# Side-chain replacements in a minibinder against the 3-isopropylmalate dehydratase small subunit

The binder covers a mostly helical surface of the bacterial 3-isopropylmalate dehydratase small subunit, where hydrophobic side chains lie among several arginines. It is a 65-residue minibinder with three strands and one helix. Every structure and binding effect described here is a computational prediction, not a measurement.

Target sequence: MSGRVFVFGDDIDTDQLAPGQYMKGGLDMLAAHCLEGPRPDFASTVRPGDVVVAGRNFGMGSSREQAAEALKHLGVAGVVARSFAGIFYRNAINLGLPVLVAKDLDAVHDGDVAEFDVEGGELRLVNTNRTVRLEPLPDNLKRMLADGGLVPHLKKRFAAERDKETST

Starting binder sequence: QLPYSIRVVDVAEGPDDAVTFDVDLTSHVGDAEELRRLARLIRDHIAENADFFGRNATLRFTRTV

Predicted starting complex, target first:
């Protein structure tokens, strides 16, 4: 339901998210070093359901999908940022990692406890009883995220069409 | 001889390229008719979501040898 908020600054890049030196070690190794530059204890303290909050240009840099994949592997419920690099945004949605924009994050502090409502477009800060409004995702992107990303979504659609054709 | 396998993968943009979207259909590939049906479904999905995929989004089928 709720998770801990980890706050980062502007310009978090793909080298910080998925350091190149660990790319050969597999996803477990890569995730263990996710964001270790700006937050050395991130991978060892983050738990499933926790939320990453950041500033402008989250995911800037190279096109590596492993940047979004590492966060998902750690169980991050999603990322809320002032803005995202376009390639990272697409990779995140396709991999089933929620990414939502917030114009105003002034109420959010590191260590807050939040309920992340992707459908409703809200980050509810349980510990301070404040709500941060997020820019809502288009419905088609919400559906893809709800199914776990593009591949699960397409598999679900194809199975549904096949079942209709075989129903009596 | 085994049929070709197709996977869905997400390919990020190059510096000057349109967004490319590779699709691996290994878990859904049965016969040639099912492949054509699935290809049509994916092309329709891309068209329905052009606001996300962009105007020049490309669908490629990736095969394994």
């Amino acid at each position: 339901m709720s998770g801990r908020v980890f706050v980062f600054g502007d310009d978090i890049d793909t080298d910080q998210l998925a350091p190149g030196q660990y790319m050969k070690g597999g996803l477990d190794m890569l995730a263990a070093h996710c964001l270790e530059g700006p937050r050395p204890d991130f991978a060892s303290t983050v738990r499933p359901g926790d939320v990453v909050v950041a500033g402008r240009n989250f995911g800037m840099g190279s096109s590596r999908e492993q940047a979004a994949e590492a966060l998902k592997h750690l169980g991050v419920a999603g990322v809320v940022a002032r803005s995202f690099a376009g390639i990272f945004y697409r990779n995140a949605i396709n991999l089933g990692l929620p990414v939502l924009v917030a114009k105003d994050l002034d109420a959010v502090h590191d260590g807050d406890v939040a309920e992340f409502d992707v459908e409703g477009g809200e980050l509810r800060l349980v510990n301070t009883n404040r709500t941060v409004r997020l820019e809502p995702l288009p419905d088609n992107l919400k559906r893809m995220l709800a199914d776990g990303g593009l591949v699960p979504h397409l598999k679900k659609r194809f199975a549904a069409e096949r079942d209709k054709e075989t129903s009596t | 001889q085994l049929p070709y396998s197709i996977r869905v993968v997400d390919v990020a943009e190059g510096p000057d390229d349109a967004v490319t979207f590779d699709v691996d259909l290994t878990s859904h590939v049965g016969d040639a008719e099912e492949l054509r049906r699935l290809a049509r479904l994916i092309r329709d999905h891309i068209a329905e979501n052009a606001d996300f995929f962009g105007r020049n989004a490309t669908l490629r089928f990736t095969r394994t040898v």

At the start, the binder's helix lies against target L150, L154, R157 and F158. The following loop sets F52 among target Y89, R90, I93, N94, L141 and M144, while the strands reach target S63, I87, R90 and L150. Each design is made from the running best and compared with it, and all replacements are in the binder.

## 1. D10→N and E34→L

D10, in the first strand, grazes target R90 and N91, and E34, in the helix, forms a salt bridge with target R162. Model output for the pair shows greatly improved binding. N10 lightly touches target S63, L34 rests on target F158, and binder Y4 and V11 gain contacts with target K155 and R90, respectively. Covering the aromatic ring may be worth more than the salt bridge, although neither replacement is tested alone. Both are carried forward in the new running best.

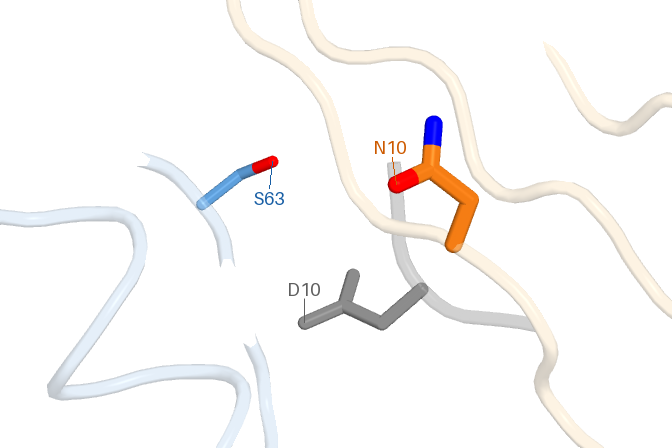
D10→N near target S63, with the old binder laid onto the new pose, the old side chain gray, the new one orange and the target blue. Each close-up shows one of several predicted models, with close polar atoms joined by dashes; some don't hold up in repeat predictions, and the text doesn't count them.

## 2. F21→R and V29→T

F21, in the second strand, lies against target R90, whereas the loop residue V29 has no stable target contact. After these replacements, the binder likely binds far more loosely. The complex cannot be modelled with confidence. Repulsion between the new arginine and target R90 is plausible, but this design cannot separate the two changes.

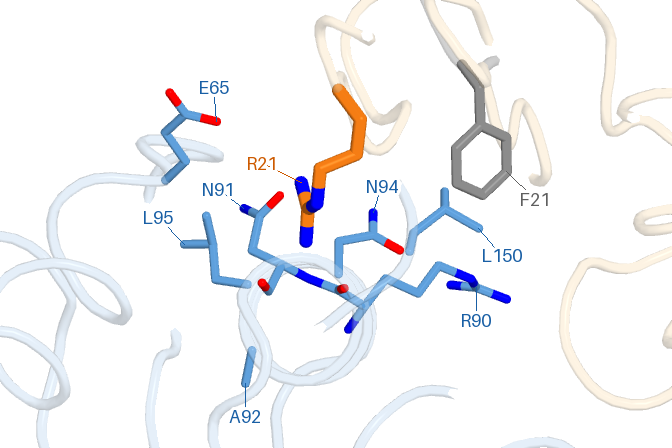
F21→R laid onto the earlier pose, near target residues including E65, R90 and L150.

## 3. H45→N and F52→Y

H45, in the helix, touches target M144 and L154 and hydrogen-bonds to R157. F52 sits among target Y89, R90, I93 and L141. Together, the replacements are predicted to weaken binding sharply. N45 keeps target L154 but bonds to H153 instead of R157, while Y52 retains its neighbors and adds a hydrogen bond to the target R90 backbone. The new bonds may not repay the lost histidine packing or the cost of burying a hydroxyl.

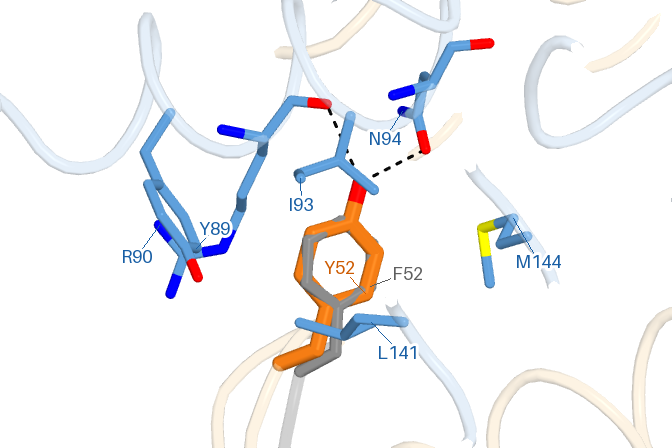
F52→Y with target Y89, R90, I93, N94, L141 and M144.

## 4. V8→A and E13→I

In the first strand, V8 skims target E65, N94, L150 and V151, and E13 touches target I87 and forms a salt bridge with R90. The model reports severely impaired binding. No reliable placement of the binder emerges. Isoleucine cannot form the salt bridge and alanine favors a strand less than valine does, so either could contribute.

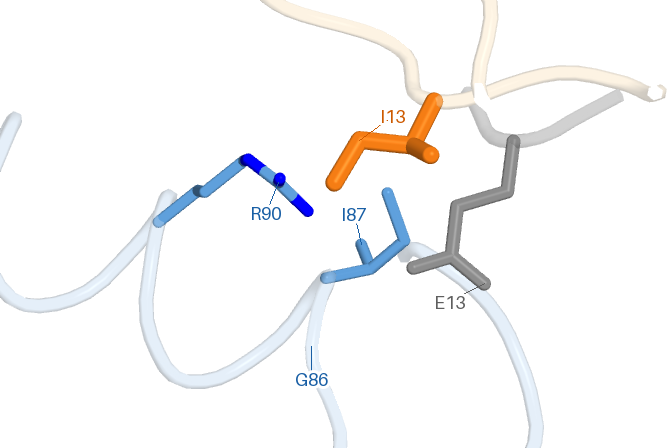
E13→I laid onto the earlier pose, beside target G86, I87 and R90.

## 5. F21→R

F21, which leans on target R90, is now replaced alone. With arginine there, the binder is expected to bind far more loosely. Its position on the target is again uncertain, so V29→T is not needed for a loss like that of design 2. A positive charge probably suits the neighborhood of target R90 much less than a neutral ring does.

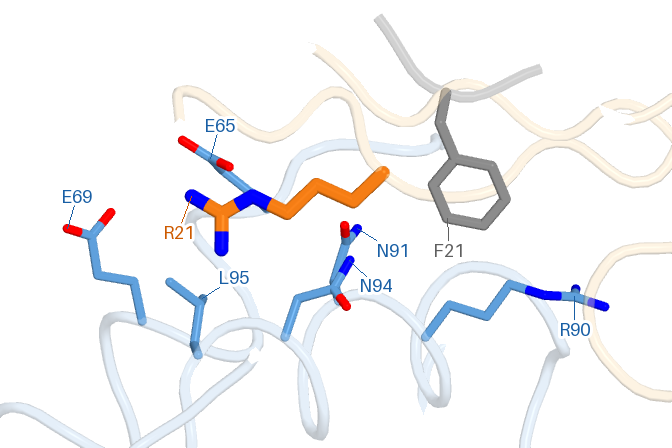
F21→R laid onto the earlier pose, near target residues including E65, R90 and N94.

## 6. I46→V

I46 lies in the helix and makes no consistent contact with the target. Shortening it to valine weakens predicted binding. V46 also stays clear of the target, and binder F52 gains a contact with target N94. The contacts do not explain the loss, which may arise from looser packing within the binder.

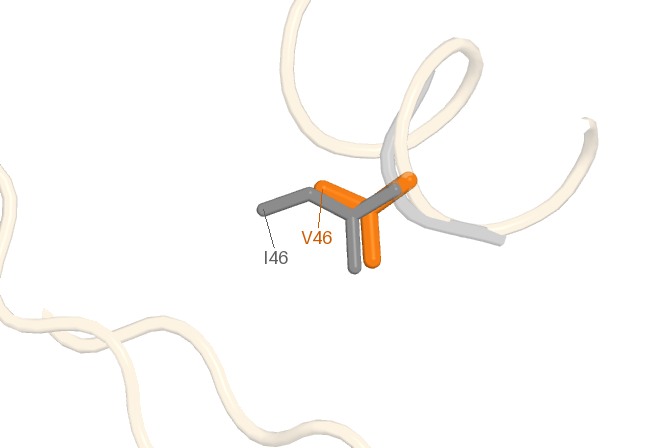
I46→V, with no target residue close enough to be drawn.

## 7. L41→V and H45→L

L41 rests on target R157 and F158, and H45, one helical turn away, meets target M144, L154 and R157. Model output for this design indicates greatly impaired binding. V41 keeps its partners and adds target E161, while L45 touches target L154 and R157 without the hydrogen bond. The missing ring and bond, or valine's lower preference for a helix, could be responsible.

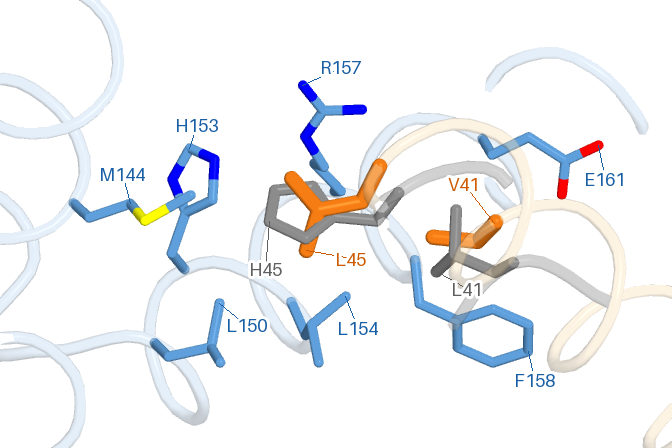
H45→L and L41→V with target residues including L154, R157, F158 and E161.

## 8. Y4→L

Y4, early in the first strand, lies against target K155 and F158. After Y4→L, the modelled binder binds much more loosely. L4 only brushes target K155 and no longer reaches F158. The long, flat tyrosine probably spans the lysine's aliphatic stem and the aromatic ring in a way that leucine cannot.

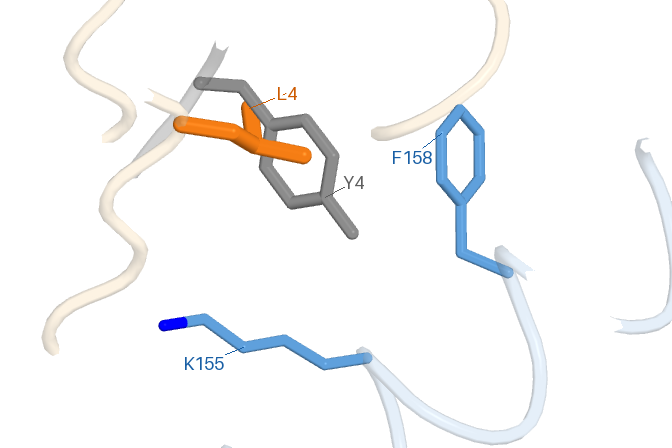
Y4→L beside target K155 and F158.

## 9. E13→K

E13 contacts target I87 and pairs with the charge of R90. Reversing this binder charge is predicted to weaken binding greatly. K13 finds no stable partner, and binder V11 also loses its contact with target R90. The likely cause is the exchange of an attraction to that arginine for a repulsion.

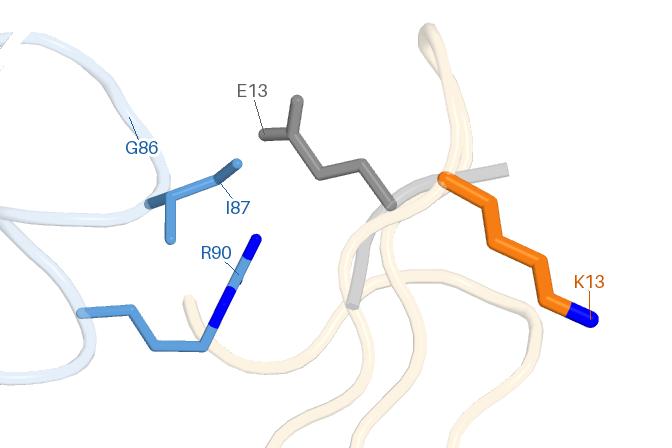
E13→K beside target G86, I87 and R90.

## 10. I6→F

I6, in the first strand, sits on target V151. The model returns strongly impaired binding for I6→F. F6 touches both V151 and L154 of the target, while binder V11 parts from target R90. The added contact does not explain the result; the bulkier, unbranched-at-the-base side chain may disturb how the strand sits.

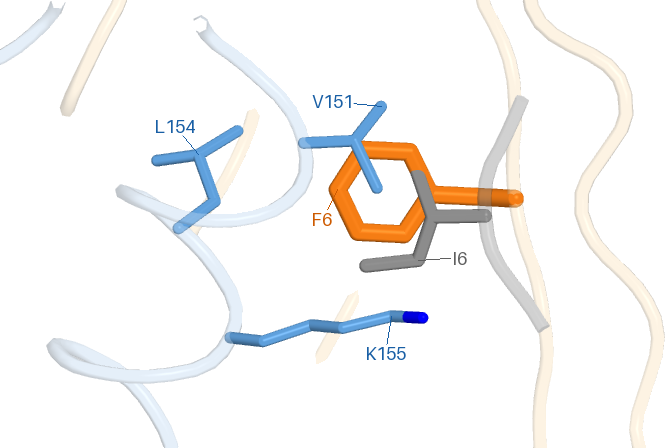
I6→F with target V151, L154 and K155.

## 11. L38→F and L41→N

Both helix leucines touch target F158, and L41 also meets target R157. After the two replacements, predicted binding is far looser. Each position keeps its partners and N41 hydrogen-bonds to target E161, but binder Y4 loses target K155 and F158. The larger F38 may crowd out the tyrosine, or asparagine may be too polar for this patch.

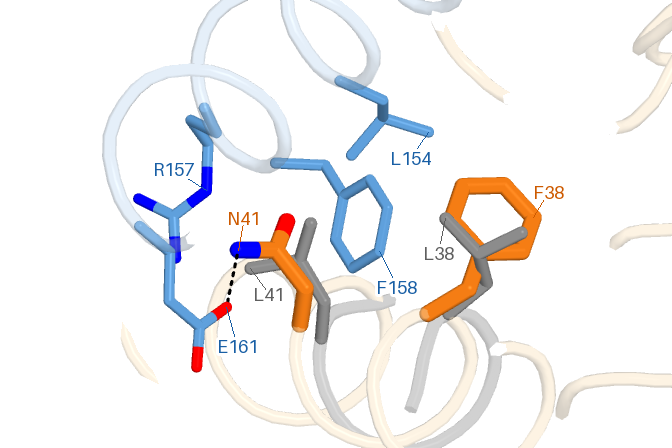
L41→N and L38→F with target L154, R157, F158 and E161.

## 12. L41→V and F52→L

L41 covers target R157 and F158, and F52 occupies the pocket formed by target Y89, R90, I93 and L141. These two smaller side chains greatly weaken computed binding. V41 again adds target E161, while L52 gains target M144 but loses I93 and its backbone hydrogen bond to R90. Leucine may fill the pocket less well, although L41→V could also account for the loss.

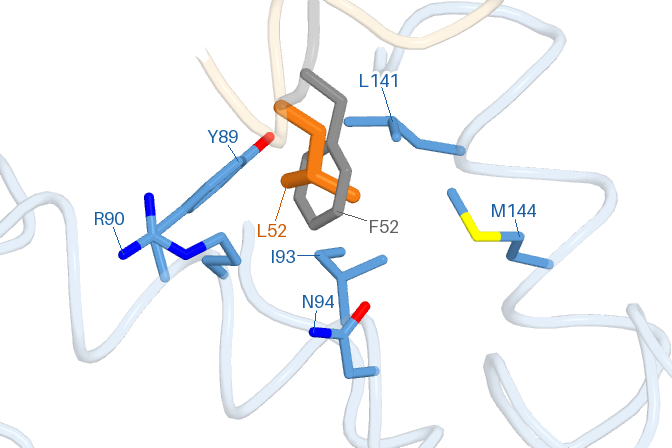
F52→L with target Y89, R90, I93, N94, L141 and M144.

## 13. E13→F

E13, the partner of target I87 and R90, here becomes aromatic. Model output shows heavily impaired binding. The binder shifts, and F13 settles against target R90, N91, N94 and L150, with its backbone bonded to N91. Binder L2 and Y4 leave target K155, and I6 leaves target V151. The new packing apparently cannot make up for these contacts and the salt bridge.

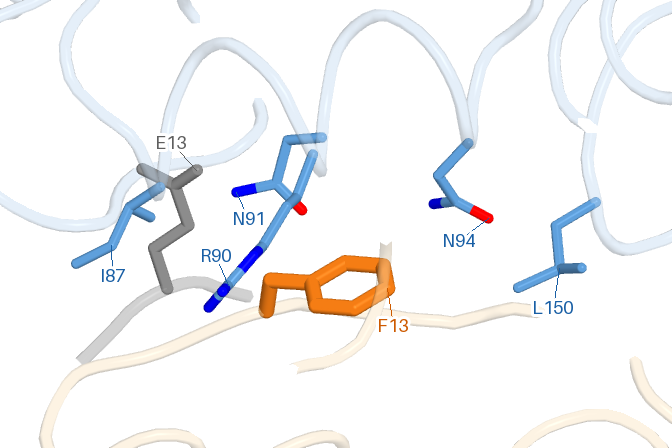
E13→F with target I87, R90, N91, N94 and L150, the old binder laid onto the new pose.

## 14. A12→D and L41→V

A12, in the first strand, just reaches target I87, and L41 lies on target R157 and F158. After both replacements, the binder is expected to hold much more loosely. D12 grazes target S63, V41 adds target E161, and binder E13 loses its packing against target I87. All three designs containing L41→V fare poorly, which casts suspicion on it without isolating it.

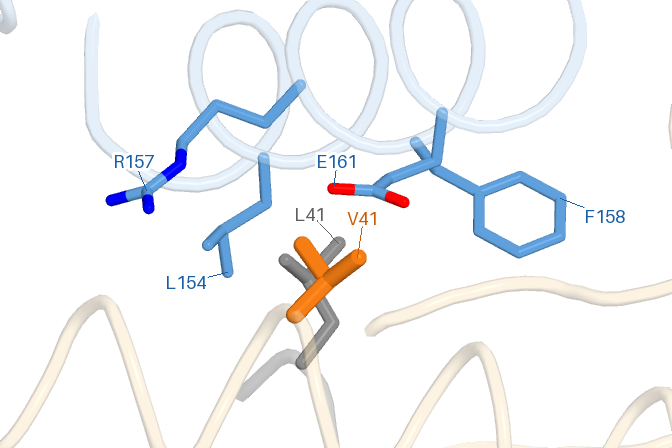
L41→V with target L154, R157, F158 and E161.

## 15. H45→Q

H45 lies against target M144 and L154 while hydrogen-bonding to R157. Glutamine at this position is predicted to weaken binding severely. The model gives no dependable arrangement of the complex. Because glutamine can also form hydrogen bonds, the result suggests that histidine's flat ring matters more than its polarity.

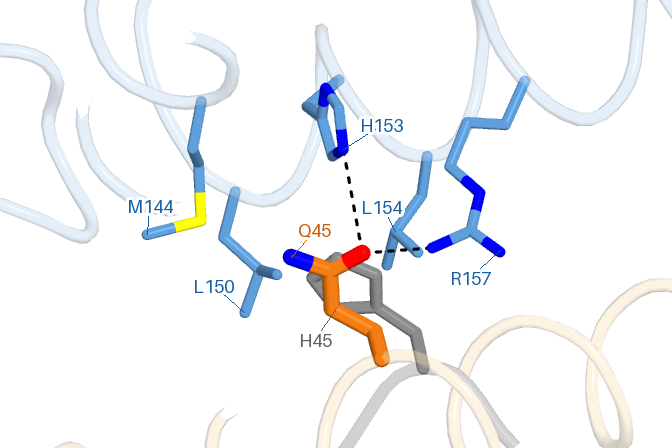
H45→Q with target M144, L150, H153, L154 and R157.

## 16. R63→L

R63, in the third strand, has no persistent contact with the target. The model reports greatly improved binding for R63→L. L63 has no such contact either, but binder V8, V9 and N10 now pack against target L150, E65 and I87, respectively, while V11 leaves target R90. The effect seems indirect, perhaps a steadier sheet or less positive charge near an arginine-rich surface. The replacement is carried forward, and this design becomes the running best.

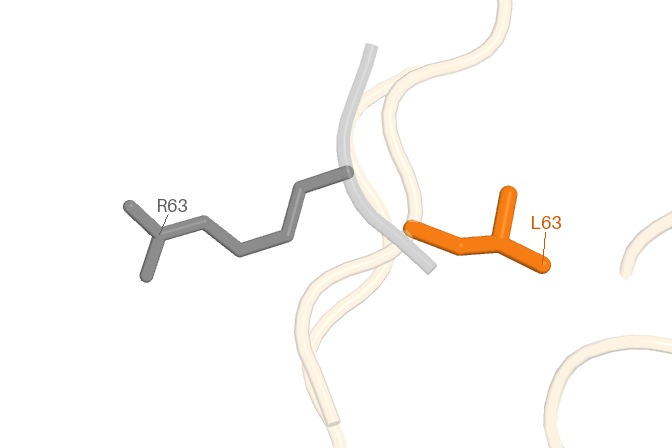
R63→L, with no target residue close enough to be drawn.

## 17. V8→D and F52→M

V8 now rests on target L150, and F52 touches target Y89, R90, I93, L141 and M144. After these replacements, the binder likely binds far more loosely. D8 has no steady partner, M52 loses target Y89, and binder R7 and V9 both lose target E65. A charge beside a leucine may unseat the first strand, and methionine may be a poor substitute for the ring, but their shares are unresolved.

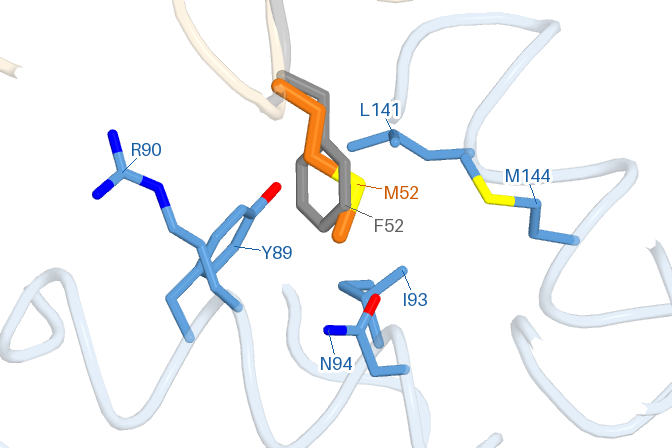
F52→M with target Y89, R90, I93, N94, L141 and M144.

## 18. L34→V and F52→W

L34 lies on target F158, and F52 fills its pocket beside target Y89 and I93. In the prediction, this pair strongly weakens binding. Both positions keep their packing partners, and W52 hydrogen-bonds to target N94 but loses the backbone bond to target R90. The first strand loses contacts with target K155 and E65. An oversized indole or a valine in the helix might displace the binder.

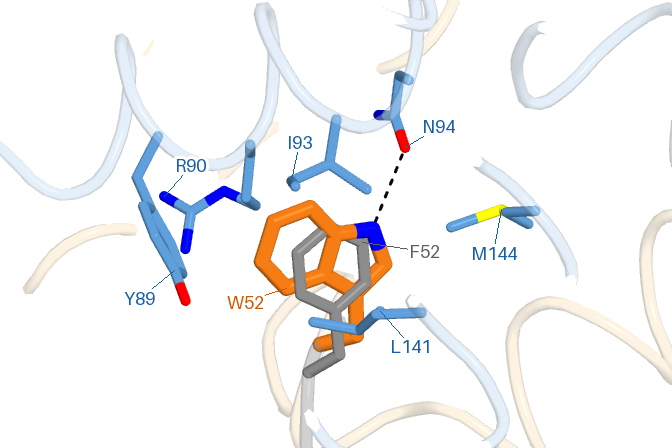
F52→W with target Y89, R90, I93, N94, L141 and M144.

## 19. H45→F

In the running best, H45 touches target L154 and hydrogen-bonds to R157. Model output for H45→F shows essentially unaltered binding. F45 spreads over target M144, L150, H153, L154 and R157, while binder L41 loses target R157 and F53 loses target M144. Broader packing probably offsets the lost bond, consistent with a preference for a ring here. The replacement is not carried forward.

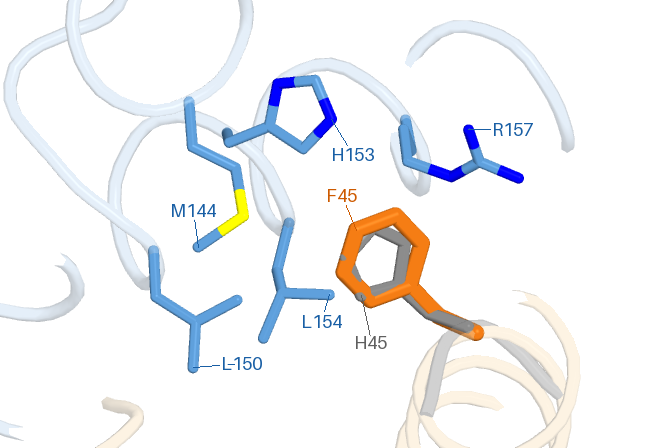
H45→F with target M144, L150, H153, L154 and R157.

## What the target asks of a binder

The best design overall is design 16, which carries D10→N, E34→L and R63→L. It is predicted to bind far better than the starting binder, with a confidently modelled interface.

Final binder sequence: QLPYSIRVVNVAEGPDDAVTFDVDLTSHVGDAELLRRLARLIRDHIAENADFFGRNATLRFTLTV

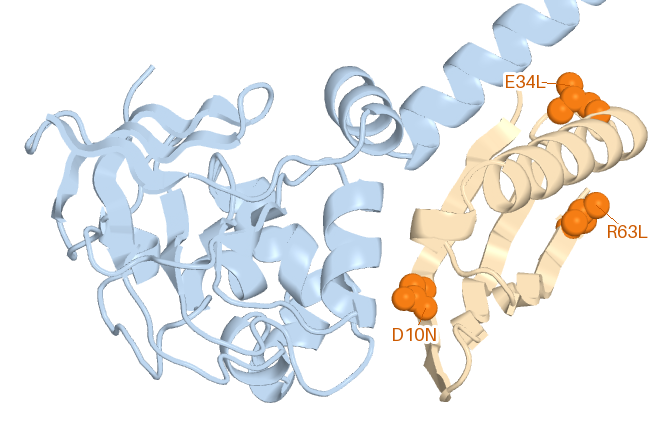
The final complex, with the target pale blue, the binder pale orange and the side chains that differ from the start as orange spheres.

Along the target helix from L150 to F158, the predictions favor closely fitted hydrophobic cover. The binder supplies tyrosine at position 4, isoleucine at 6, leucines at 34, 38 and 41, and a flat ring, histidine or phenylalanine, at 45. At the edge, binder R37 and E48 form salt bridges with target E165 and R157, although neither is tested by replacement.

Around target R90, the predictions favor glutamate at binder position 13 and phenylalanine at 21, with N10 adding a hydrogen bond in the final model. Phenylalanine at 52 fills the neighboring pocket. The evidence for N10, F52 and the three helix leucines comes only from paired replacements and is therefore less certain.

The predictions disfavor positive charge facing target R90, loss of the salt bridge from position 13, removal of the rings at 4, 21 and 45, and an aromatic ring at 6. An extra contact or hydrogen bond is no guarantee of better predicted binding. Positions without steady target contact also count, with isoleucine favored over valine at 46 and leucine over arginine at 63.